# Designing a minibinder against ribosome maturation factor RimM

The target was ribosome maturation factor RimM from a Bacteroidales bacterium.

Target sequence: MRILKSYGTQGGVIVSTAYAPEDIKTSEPVFIYFDELPVPFFIEEFKPKGTSKAFLKLEDIDSLEAADEIVGKDLFFGNENSDDDEKLSGLEIYDYATKKLVGTVIDYVDIPSNPCLDVLLPNNETILIPCHEDLIKKIDNKKGSIYIDIPKGLV

Starting binder: SPSLLSEIIYLERKYASDPRLRRFFRREARIIERRGLSNEEIIEYLKRLKETGKSIEERGFIVFLLMKLRRFLEEMRRRQQ

Co-folded model of the target and the binder:
Amino acid sequence: MRILKSYGTQGGVIVSTAYAPEDIKTSEPVFIYFDELPVPFFIEEFKPKGTSKAFLKLEDIDSLEAADEIVGKDLFFGNENSDDDEKLSGLEIYDYATKKLVGTVIDYVDIPSNPCLDVLLPNNETILIPCHEDLIKKIDNKKGSIYIDIPKGLV
Amino acid sequence: SPSLLSEIIYLERKYASDPRLRRFFRREARIIERRGLSNEEIIEYLKRLKETGKSIEERGFIVFLLMKLRRFLEEMRRRQQ
Repeated sequence: MRILKSYGTQGGVIVSTAYAPEDIKTSEPVFIYFDELPVPFFIEEFKPKGTSKAFLKLEDIDSLEAADEIVGKDLFFGNENSDDDEKLSGLEIYDYATKKLVGTVIDYVDIPSNPCLDVLLPNNETILIPCHEDLIKKIDNKKGSIYIDIPKGLV
Repeated sequence: SPSLLSEIIYLERKYASDPRLRRFFRREARIIERRGLSNEEIIEYLKRLKETGKSIEERGFIVFLLMKLRRFLEEMRRRQQ
């Protein structure tokens, strides 16, 4: 999808596209490259204009000047090079036995035969919690939670 | 006075439908809170992280966050009038 020109004074643009409105997911970001960085944007409005063009309003593009800065750029759907290996960072970790919140995962530490999560506790200290696959009891990506069978005495 | 840390925590919830953005905002909010950064230090930290971030994807998320924080500060300035 390519941005062809600005439209109006409120940040709207005209894009070249064959997408129908039902193909547009406003809950997922689209990406525009700025200085070779894929910057996410969320679609607020998409209205077809004939068969090959559409009106598009992006969140945060709210002026003619901002719209003019993105003319000639391409919009990308999703990140095709997405890797799930870093999915555990940012999850809230719960003790499976007690169901209590322990802390926030800030890193994954790939210790041979003993992978661990680096966990930030409420008191701002960090600990390593073993995360072998048999210790991981549940991952809820929608809530951003992970339940682990934590060795007694560790917390 | 307006808190950028509080705004970042709000943004984590607002964009929770994208797991990558949610994890990014949560991680950065926890780091910022642990370091006790002021609003000015938060902006400097994020600008430095943009230049030296781990991945191109995360550097793009930093640009997104900086845009949101700039808008938040501009809105707070308007409300003082």

All structures and binding outcomes described here were computed by a predictive model rather than measured.

Mutant 1. The starting binder received S17L in a loop and G60Q in helix 4. S17 had hydrogen-bonded to the backbone of target S27, while G60 had grazed target L37, P38, V39 and P40. The mutant was a far poorer predicted binder and was set aside. The model could not place it reliably. Leucine cannot make serine's side-chain hydrogen bond, and glutamine may have crowded the target strand.

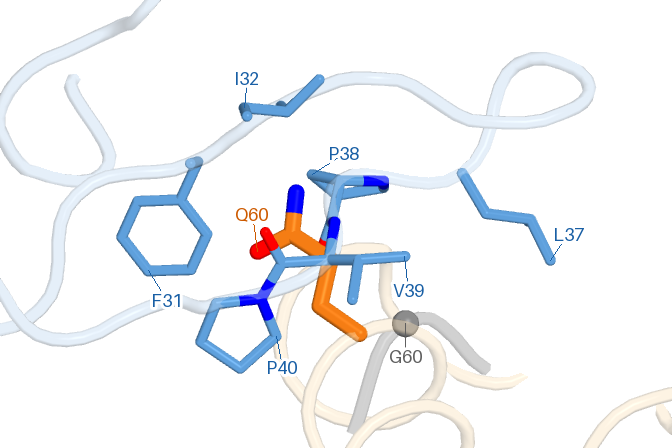
G60Q overlaid on the earlier pose near target L37 to P40, with the old side chain gray, the new one orange and target residues blue. Throughout, dashed lines are the polar contacts of just the one model drawn; the text goes by what most predictions agree on, which may be fewer bonds.

Mutant 2. R26V, K50Y, E57R and F61Q were tried together. In helix 2, R26 had contacted target E92 and the G144 backbone, while K50 in helix 3 had no steady partner. In helix 4, E57 had hydrogen-bonded to target N79, and F61 had rested on target P40. The combination was predicted to weaken binding and was dropped. No dependable pose emerged, though replacing an aromatic ring against proline with a polar amide was one plausible cost.

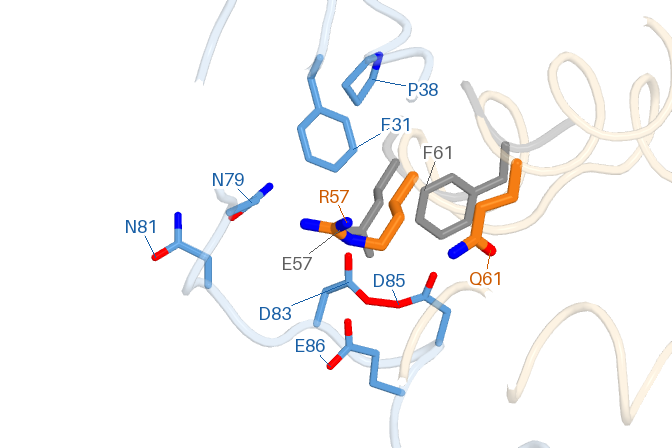
E57R and F61Q, with target F31, P38, N79 and E86.

Mutant 3. E57R was next paired with R20H in helix 2. E57 had bonded to target N79, and R20 had only brushed target S82. This mutant was predicted to bind much more tightly and became the best design so far. R57 lay against target N79, H20 grazed the same residue, and F61 gained contact with target F31. Exchanging a negative charge for a positive one probably suited the acidic target loop containing D83, D85 and E86, although neither swap was tested alone.

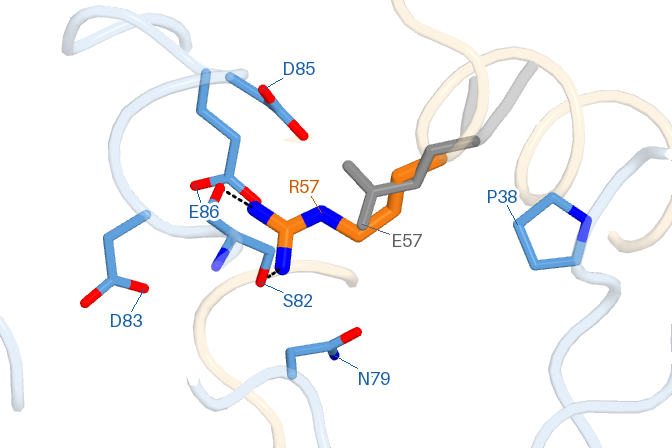
E57R, with target N79, S82, D83, D85 and E86.

Mutant 4. On that new background, helix 4 received I56E and R57A. I56 had nestled against target L37 and P38, and R57 against target N79. The pair was predicted to be strongly deleterious and was discarded. The binder's placement became uncertain. Adding an acid while removing the neighbouring arginine may have made this end of the helix too negative for the target's acidic loop.

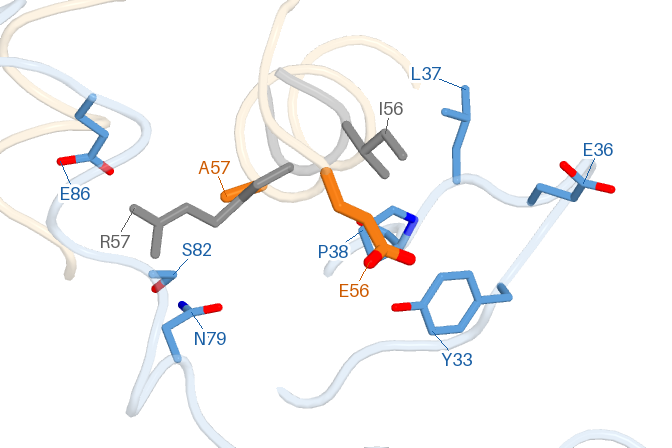
I56E and R57A overlaid on the earlier pose, with target L37, P38 and N79.

Mutant 5. Y15T in helix 1 came with E58H in helix 4. Y15 had leaned on target F42 and E59 and hydrogen-bonded to the latter, while E58 had no regular contact. By the model, this mutant was much less likely to bind, and it was not kept. T15 still reached target F42 but not E59, and binder K14 lost its salt bridge to that glutamate. New contacts from H58 to target E86 and from R27 to the target I106 backbone apparently could not compensate.

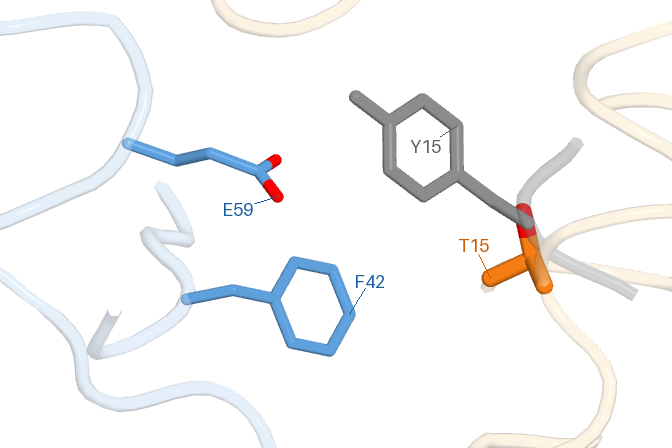
Y15T, with target F42 and E59.

Mutant 6. The swaps were D18K in a loop and R22Y in helix 2. D18 had sat against target P29, and R22 had hydrogen-bonded to the backbone of target K142. Predicted binding weakened, so neither was retained. K18 met target S27 and F42, while Y22 only skimmed target K143. S17 lost its bond to target S27, and F64 its contact with target F42. The missing backbone hydrogen bonds offered a likely explanation.

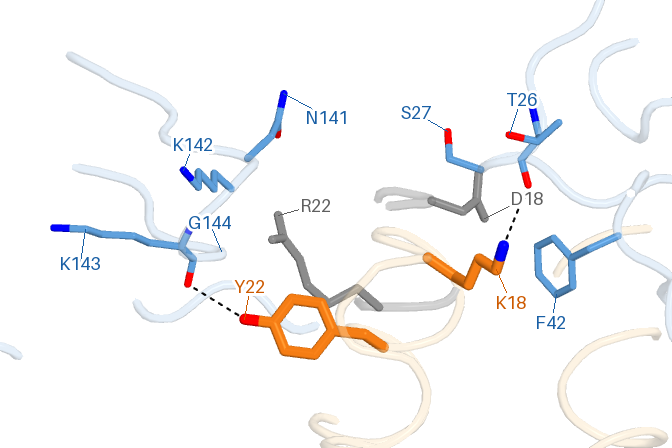
D18K and R22Y, with target S27, F42, K142 and K143.

Mutant 7. Y15D replaced the tyrosine lying on target F42 and E59, and E58Y changed a residue without a steady partner. The result was a much poorer predicted binder, and both swaps were dropped. There was no trustworthy pose to inspect, but aspartate would be expected to cover the phenylalanine poorly and repel the glutamate.

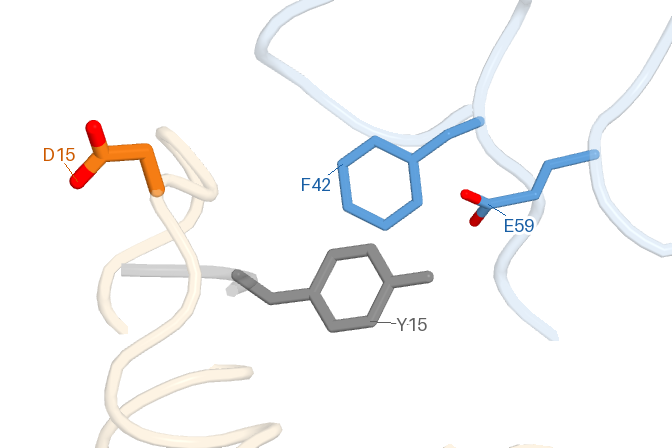
Y15D overlaid on the earlier pose, with target F42 and E59.

Mutant 8. This mutant combined L21K, I56L, E58L and F64I. L21 in helix 2 had touched target F42. In helix 4, I56 had met target L37 and P38, F64 had covered target P40 and F42, and E58 had no lasting contact. The set was predicted to weaken binding greatly and was rejected. The model settled on no clear arrangement. A new charge and a lost ring may together have spoiled the hydrophobic cluster around target F42.

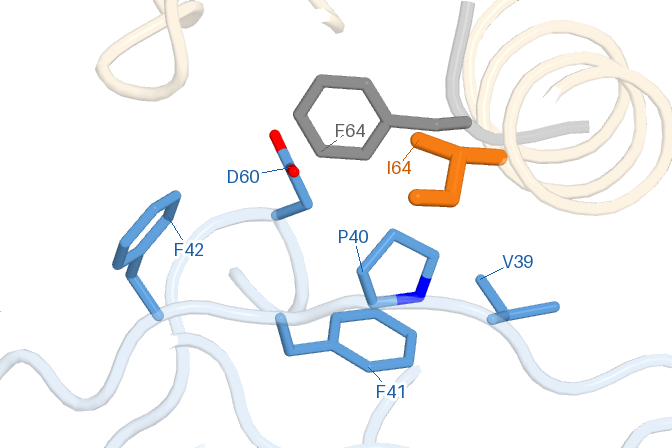
F64I, with target V39, P40, F41 and F42.

Mutant 9. Helix 2 received L21M, R30A and I31F, alongside R57K in helix 4. L21, I31 and R57 had contacted target F42, I106 and N79, respectively, and R30 had grazed target T104 and L120. Predicted to bind far more weakly, the mutant was abandoned. Its pose was too uncertain to reveal why. Even swaps that preserve charge or hydrophobicity alter shape, so any of these could have mattered.

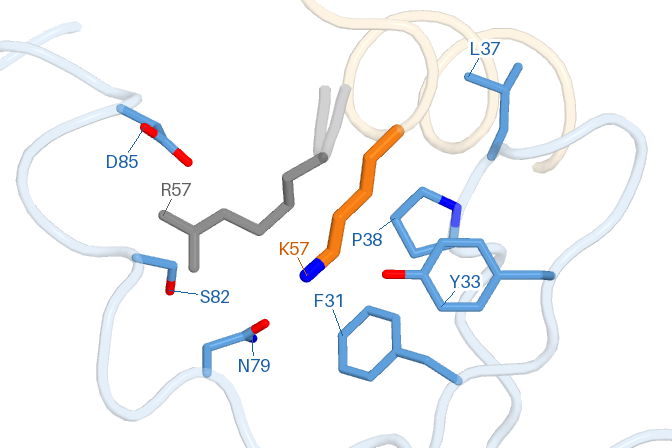
R57K overlaid on the earlier pose, with target N79, S82 and D85.

Mutant 10. R30Y and R34N in helix 2 accompanied V63L and K68Q in helix 4. R30 had brushed target T104 and L120, R34 had lain on target L120 and N124, and V63 on target V39. K68 had formed salt bridges with target E59 and D60. The swaps were predicted to be highly deleterious, and none was kept. No reliable complex was obtained. Removing lysine's charge beside those acids was a reasonable suspect, though not an isolated one.

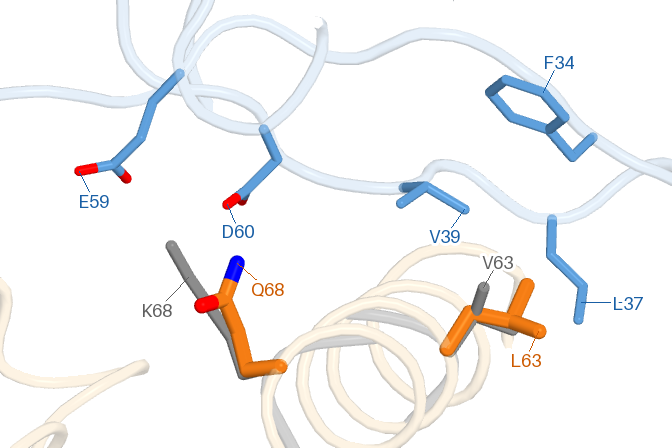
V63L and K68Q overlaid on the earlier pose, with target V39, E59 and D60.

Mutant 11. Y15N was paired with R27E in helix 2. Y15 had engaged target F42 and E59, while R27 had hydrogen-bonded to target S89 and rested on target I106. The model made this mutant far less likely to bind, leaving the best design so far unchanged. The binder shifted, N15 retained only target F42, and E27 had no steady partner. Contact losses on both helices probably contributed.

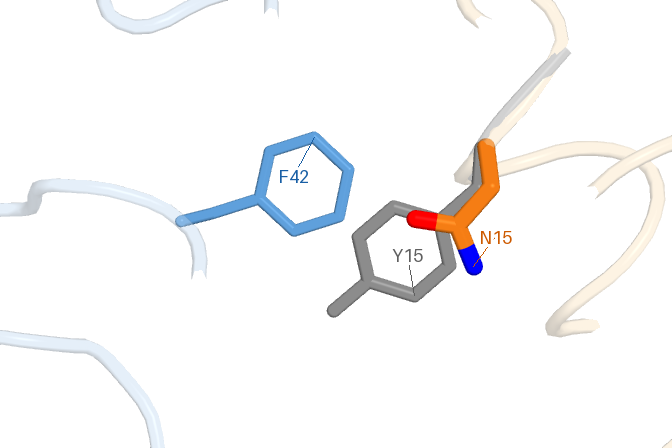
Y15N beside target F42, with the old binder overlaid on the new pose.

Mutant 12. The same positions received Y15F and R27K, again changing the partners of target F42 and E59 and of target S89 and I106. This pair was also predicted to weaken binding sharply and was dropped. The pose was unresolved. Since a ring and a positive charge both survived, the result suggested that tyrosine's hydroxyl, arginine's guanidinium group, or both were important.

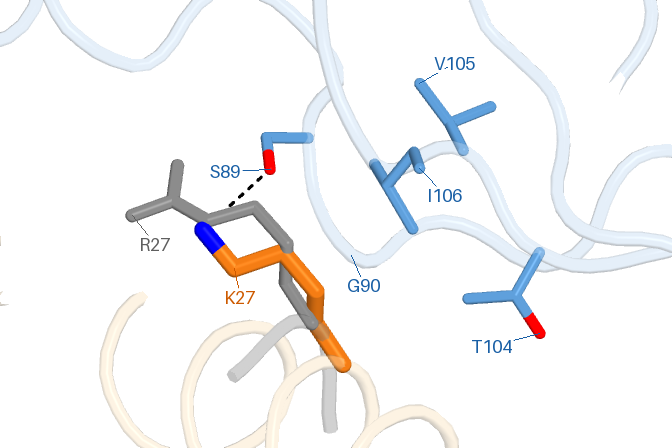
R27K, with target S89, G90 and I106.

Mutant 13. D18K returned with R23N in helix 2. D18 had touched target P29, while R23 had bonded to the target S89 backbone and lain along target G90 and L91. The mutant was a poorer predicted binder and was not adopted. In a shifted pose, N23 touched target G90, and K18 met target S27 and F42 and formed a salt bridge with target E59. K14 and Y15 lost their bonds to that glutamate, and Y15 left target F42. The new lysine may have displaced useful partners, outweighing hydrogen bonds gained elsewhere.

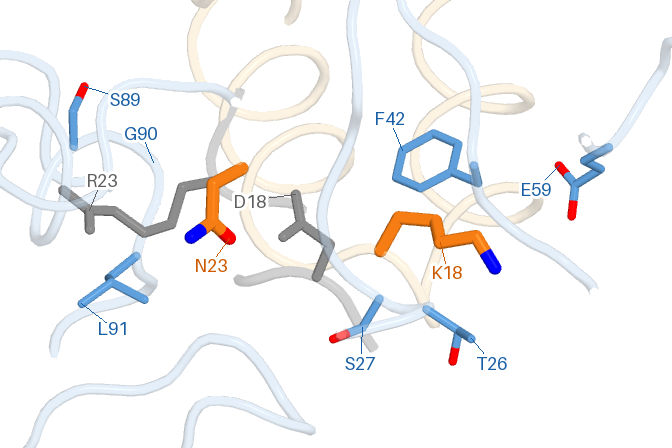
D18K and R23N, with target S27, F42, E59 and G90.

Mutant 14. I9R, R23N, I56E and R59G were introduced together. I9 in helix 1 had no steady contact, and R23 had engaged target S89, G90 and L91. In helix 4, I56 had touched target L37 and P38, and R59 target L37. The set was predicted to be beneficial, and all its swaps entered the best design so far. R9 found no regular partner, N23 kept target G90, E56 kept target P38, and G59 scarcely reached target L37. These thinner contacts did not explain the gain, but new hydrogen bonds from R22 and R26 to the backbone of target N141 and K143, respectively, may have helped. R23N and I56E had both appeared in poorer predicted binders, so the accompanying swaps mattered.

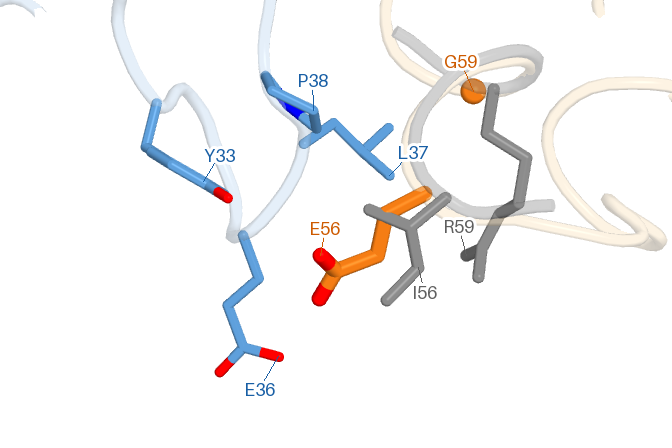
I56E and R59G, with target Y33, E36, L37 and P38.

Mutant 15. The updated design received K14Y in helix 1 and R34E in helix 2. K14 had made a salt bridge with target E59, while R34 had contacted target L120 and N124, bonding to the latter's backbone. Binding was predicted to be much weaker, and the pair was discarded. The model gave no convincing placement. Removing positive charges probably suited this acidic target poorly, and tyrosine could not preserve the salt bridge.

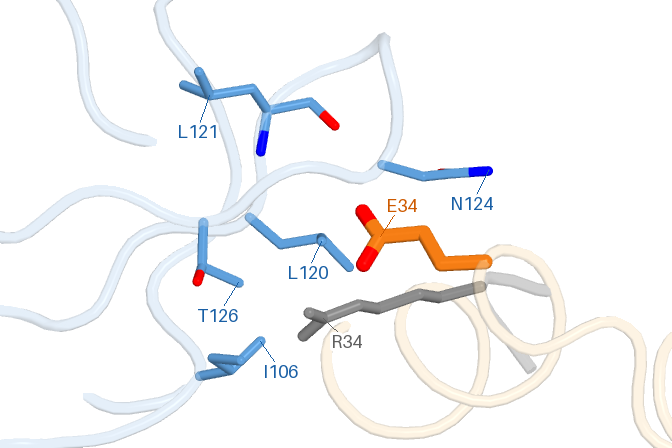
R34E overlaid on the earlier pose, with target L120 and N124.

Mutant 16. R22D in helix 2 was combined with K50M in helix 3. R22 had hydrogen-bonded to the backbone of target N141 and K142, and K50 by now rested on target L37. This was a far poorer predicted binder and went no further. Neither new residue held a steady contact, and N23 lost target G90 as R27 and R30 gained it. Aspartate is short and cannot donate hydrogen bonds to backbone carbonyls, which likely loosened the hold on the target's N141 loop.

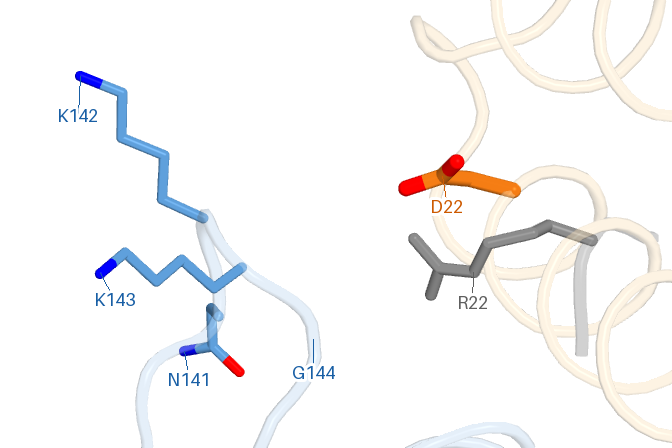
R22D, with target N141, K142, K143 and G144.

Mutant 17. The swaps were R27H and E56W. R27 had bonded to target S89 and leaned on target I106, while E56 had touched target P38. They were predicted to be deleterious and were left behind. The pose moved, bringing H27 onto target L120. W56 kept target P38 and hydrogen-bonded to target E86, which H20 no longer held. The tryptophan's added contact apparently did not offset the lost interactions of R27 and H20.

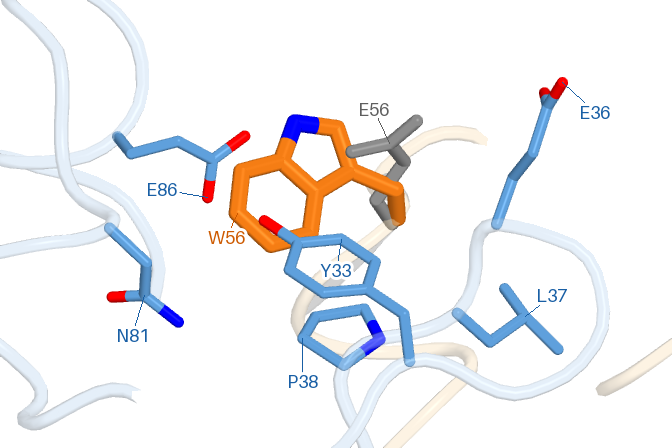
E56W near target P38 and E86, with the old binder overlaid on the new pose.

Mutant 18. D18Y in the loop was paired with E58R in helix 4. D18 had rested on target P29, and E58 still lacked a steady partner. The pair was predicted to strengthen binding and was carried into the best design so far. Y18 spanned target P29 and F42, and R58 formed a salt bridge with target E86. R27 gained a bond to the target I106 backbone, although S17 and H20 lost theirs to target S27 and E86. Unlike lysine, tyrosine reached the phenylalanine without leaving the proline. That broader coverage, the charge pairing, or both could have produced the gain.

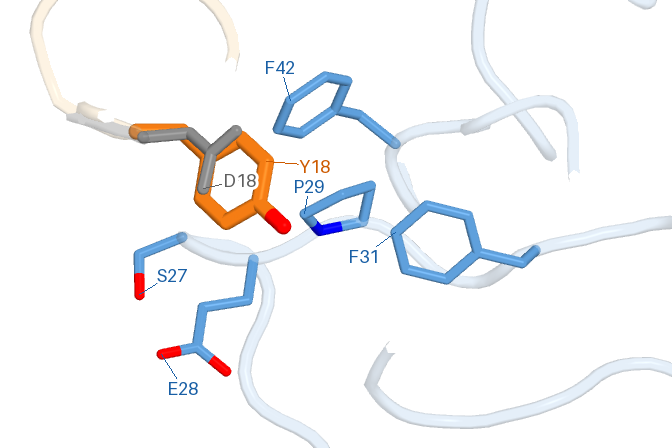
D18Y, with target S27, P29, F31 and F42.

Mutant 19. Helix 4 received R57E and R71Y. R57 had by now hydrogen-bonded to target S82, while R71 had formed salt bridges with target D60 and D62 and bonded to the D60 backbone. The mutant was much less likely to bind, by the model, and was rejected. E57 only grazed target P38, and Y71 target D60. The binder shifted, and R22 and R26 lost hydrogen bonds to the target backbone. Losing positive charge beside both acidic loops probably unsettled the wider interface.

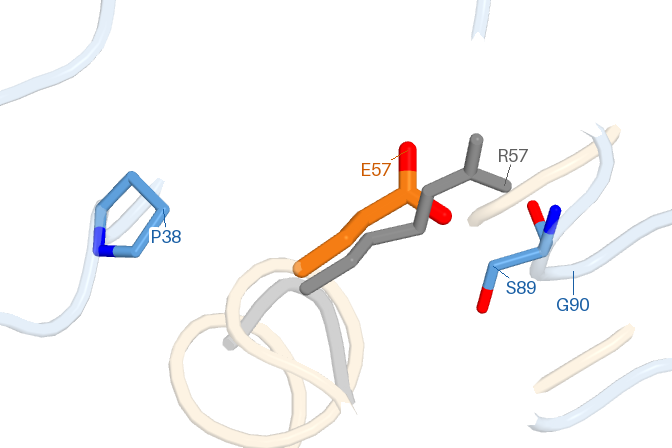
R57E with target P38, S89 and G90, the old binder overlaid on the new pose.

The best design overall was mutant 18, which carried I9R, D18Y, R20H, R23N, I56E, E57R, E58R and R59G. It was a far better predicted binder than the start, and its interface was modelled with confidence.

Final binder: SPSLLSEIRYLERKYASYPHLRNFFRREARIIERRGLSNEEIIEYLKRLKETGKSERRGGFIVFLLMKLRRFLEEMRRRQQ

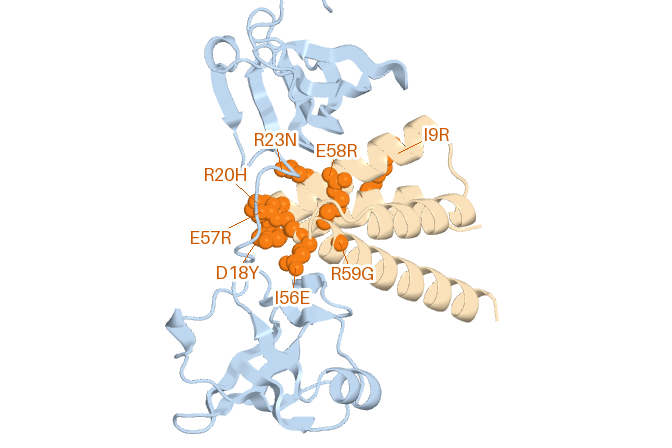
The whole final complex, with the target pale blue, the binder pale orange and side chains that differ from the start as orange spheres.

The predictions favored a hydrophobic centre on this target. Binder F61, V63, F64 and M67 covered target V39 to F41, while Y15, Y18 and L21 gathered around target F42. Tyrosine seemed the best fit at binder position 15, where it also hydrogen-bonded to target E59. Because swaps always came in groups, such single-position preferences remained inferences.

Around that centre, the predictions favored long, positive side chains: K14, K68 and R71 facing the target's E59, D60 and D62 patch, and R57 and R58 facing its S82 to E86 loop. On helix 2, arginines R22, R26, R27 and R34 supplied hydrogen bonds to the target backbone, R30 paired with target E92, and I31 gave target I106 a nonpolar partner.

The changes to avoid, by the model, were acids at binder positions 22, 27, 34 and 57, lysine at 18, any tested replacement of Y15, polar residues at 21 or 61, and loss of the charges facing target E59, D60 and D62.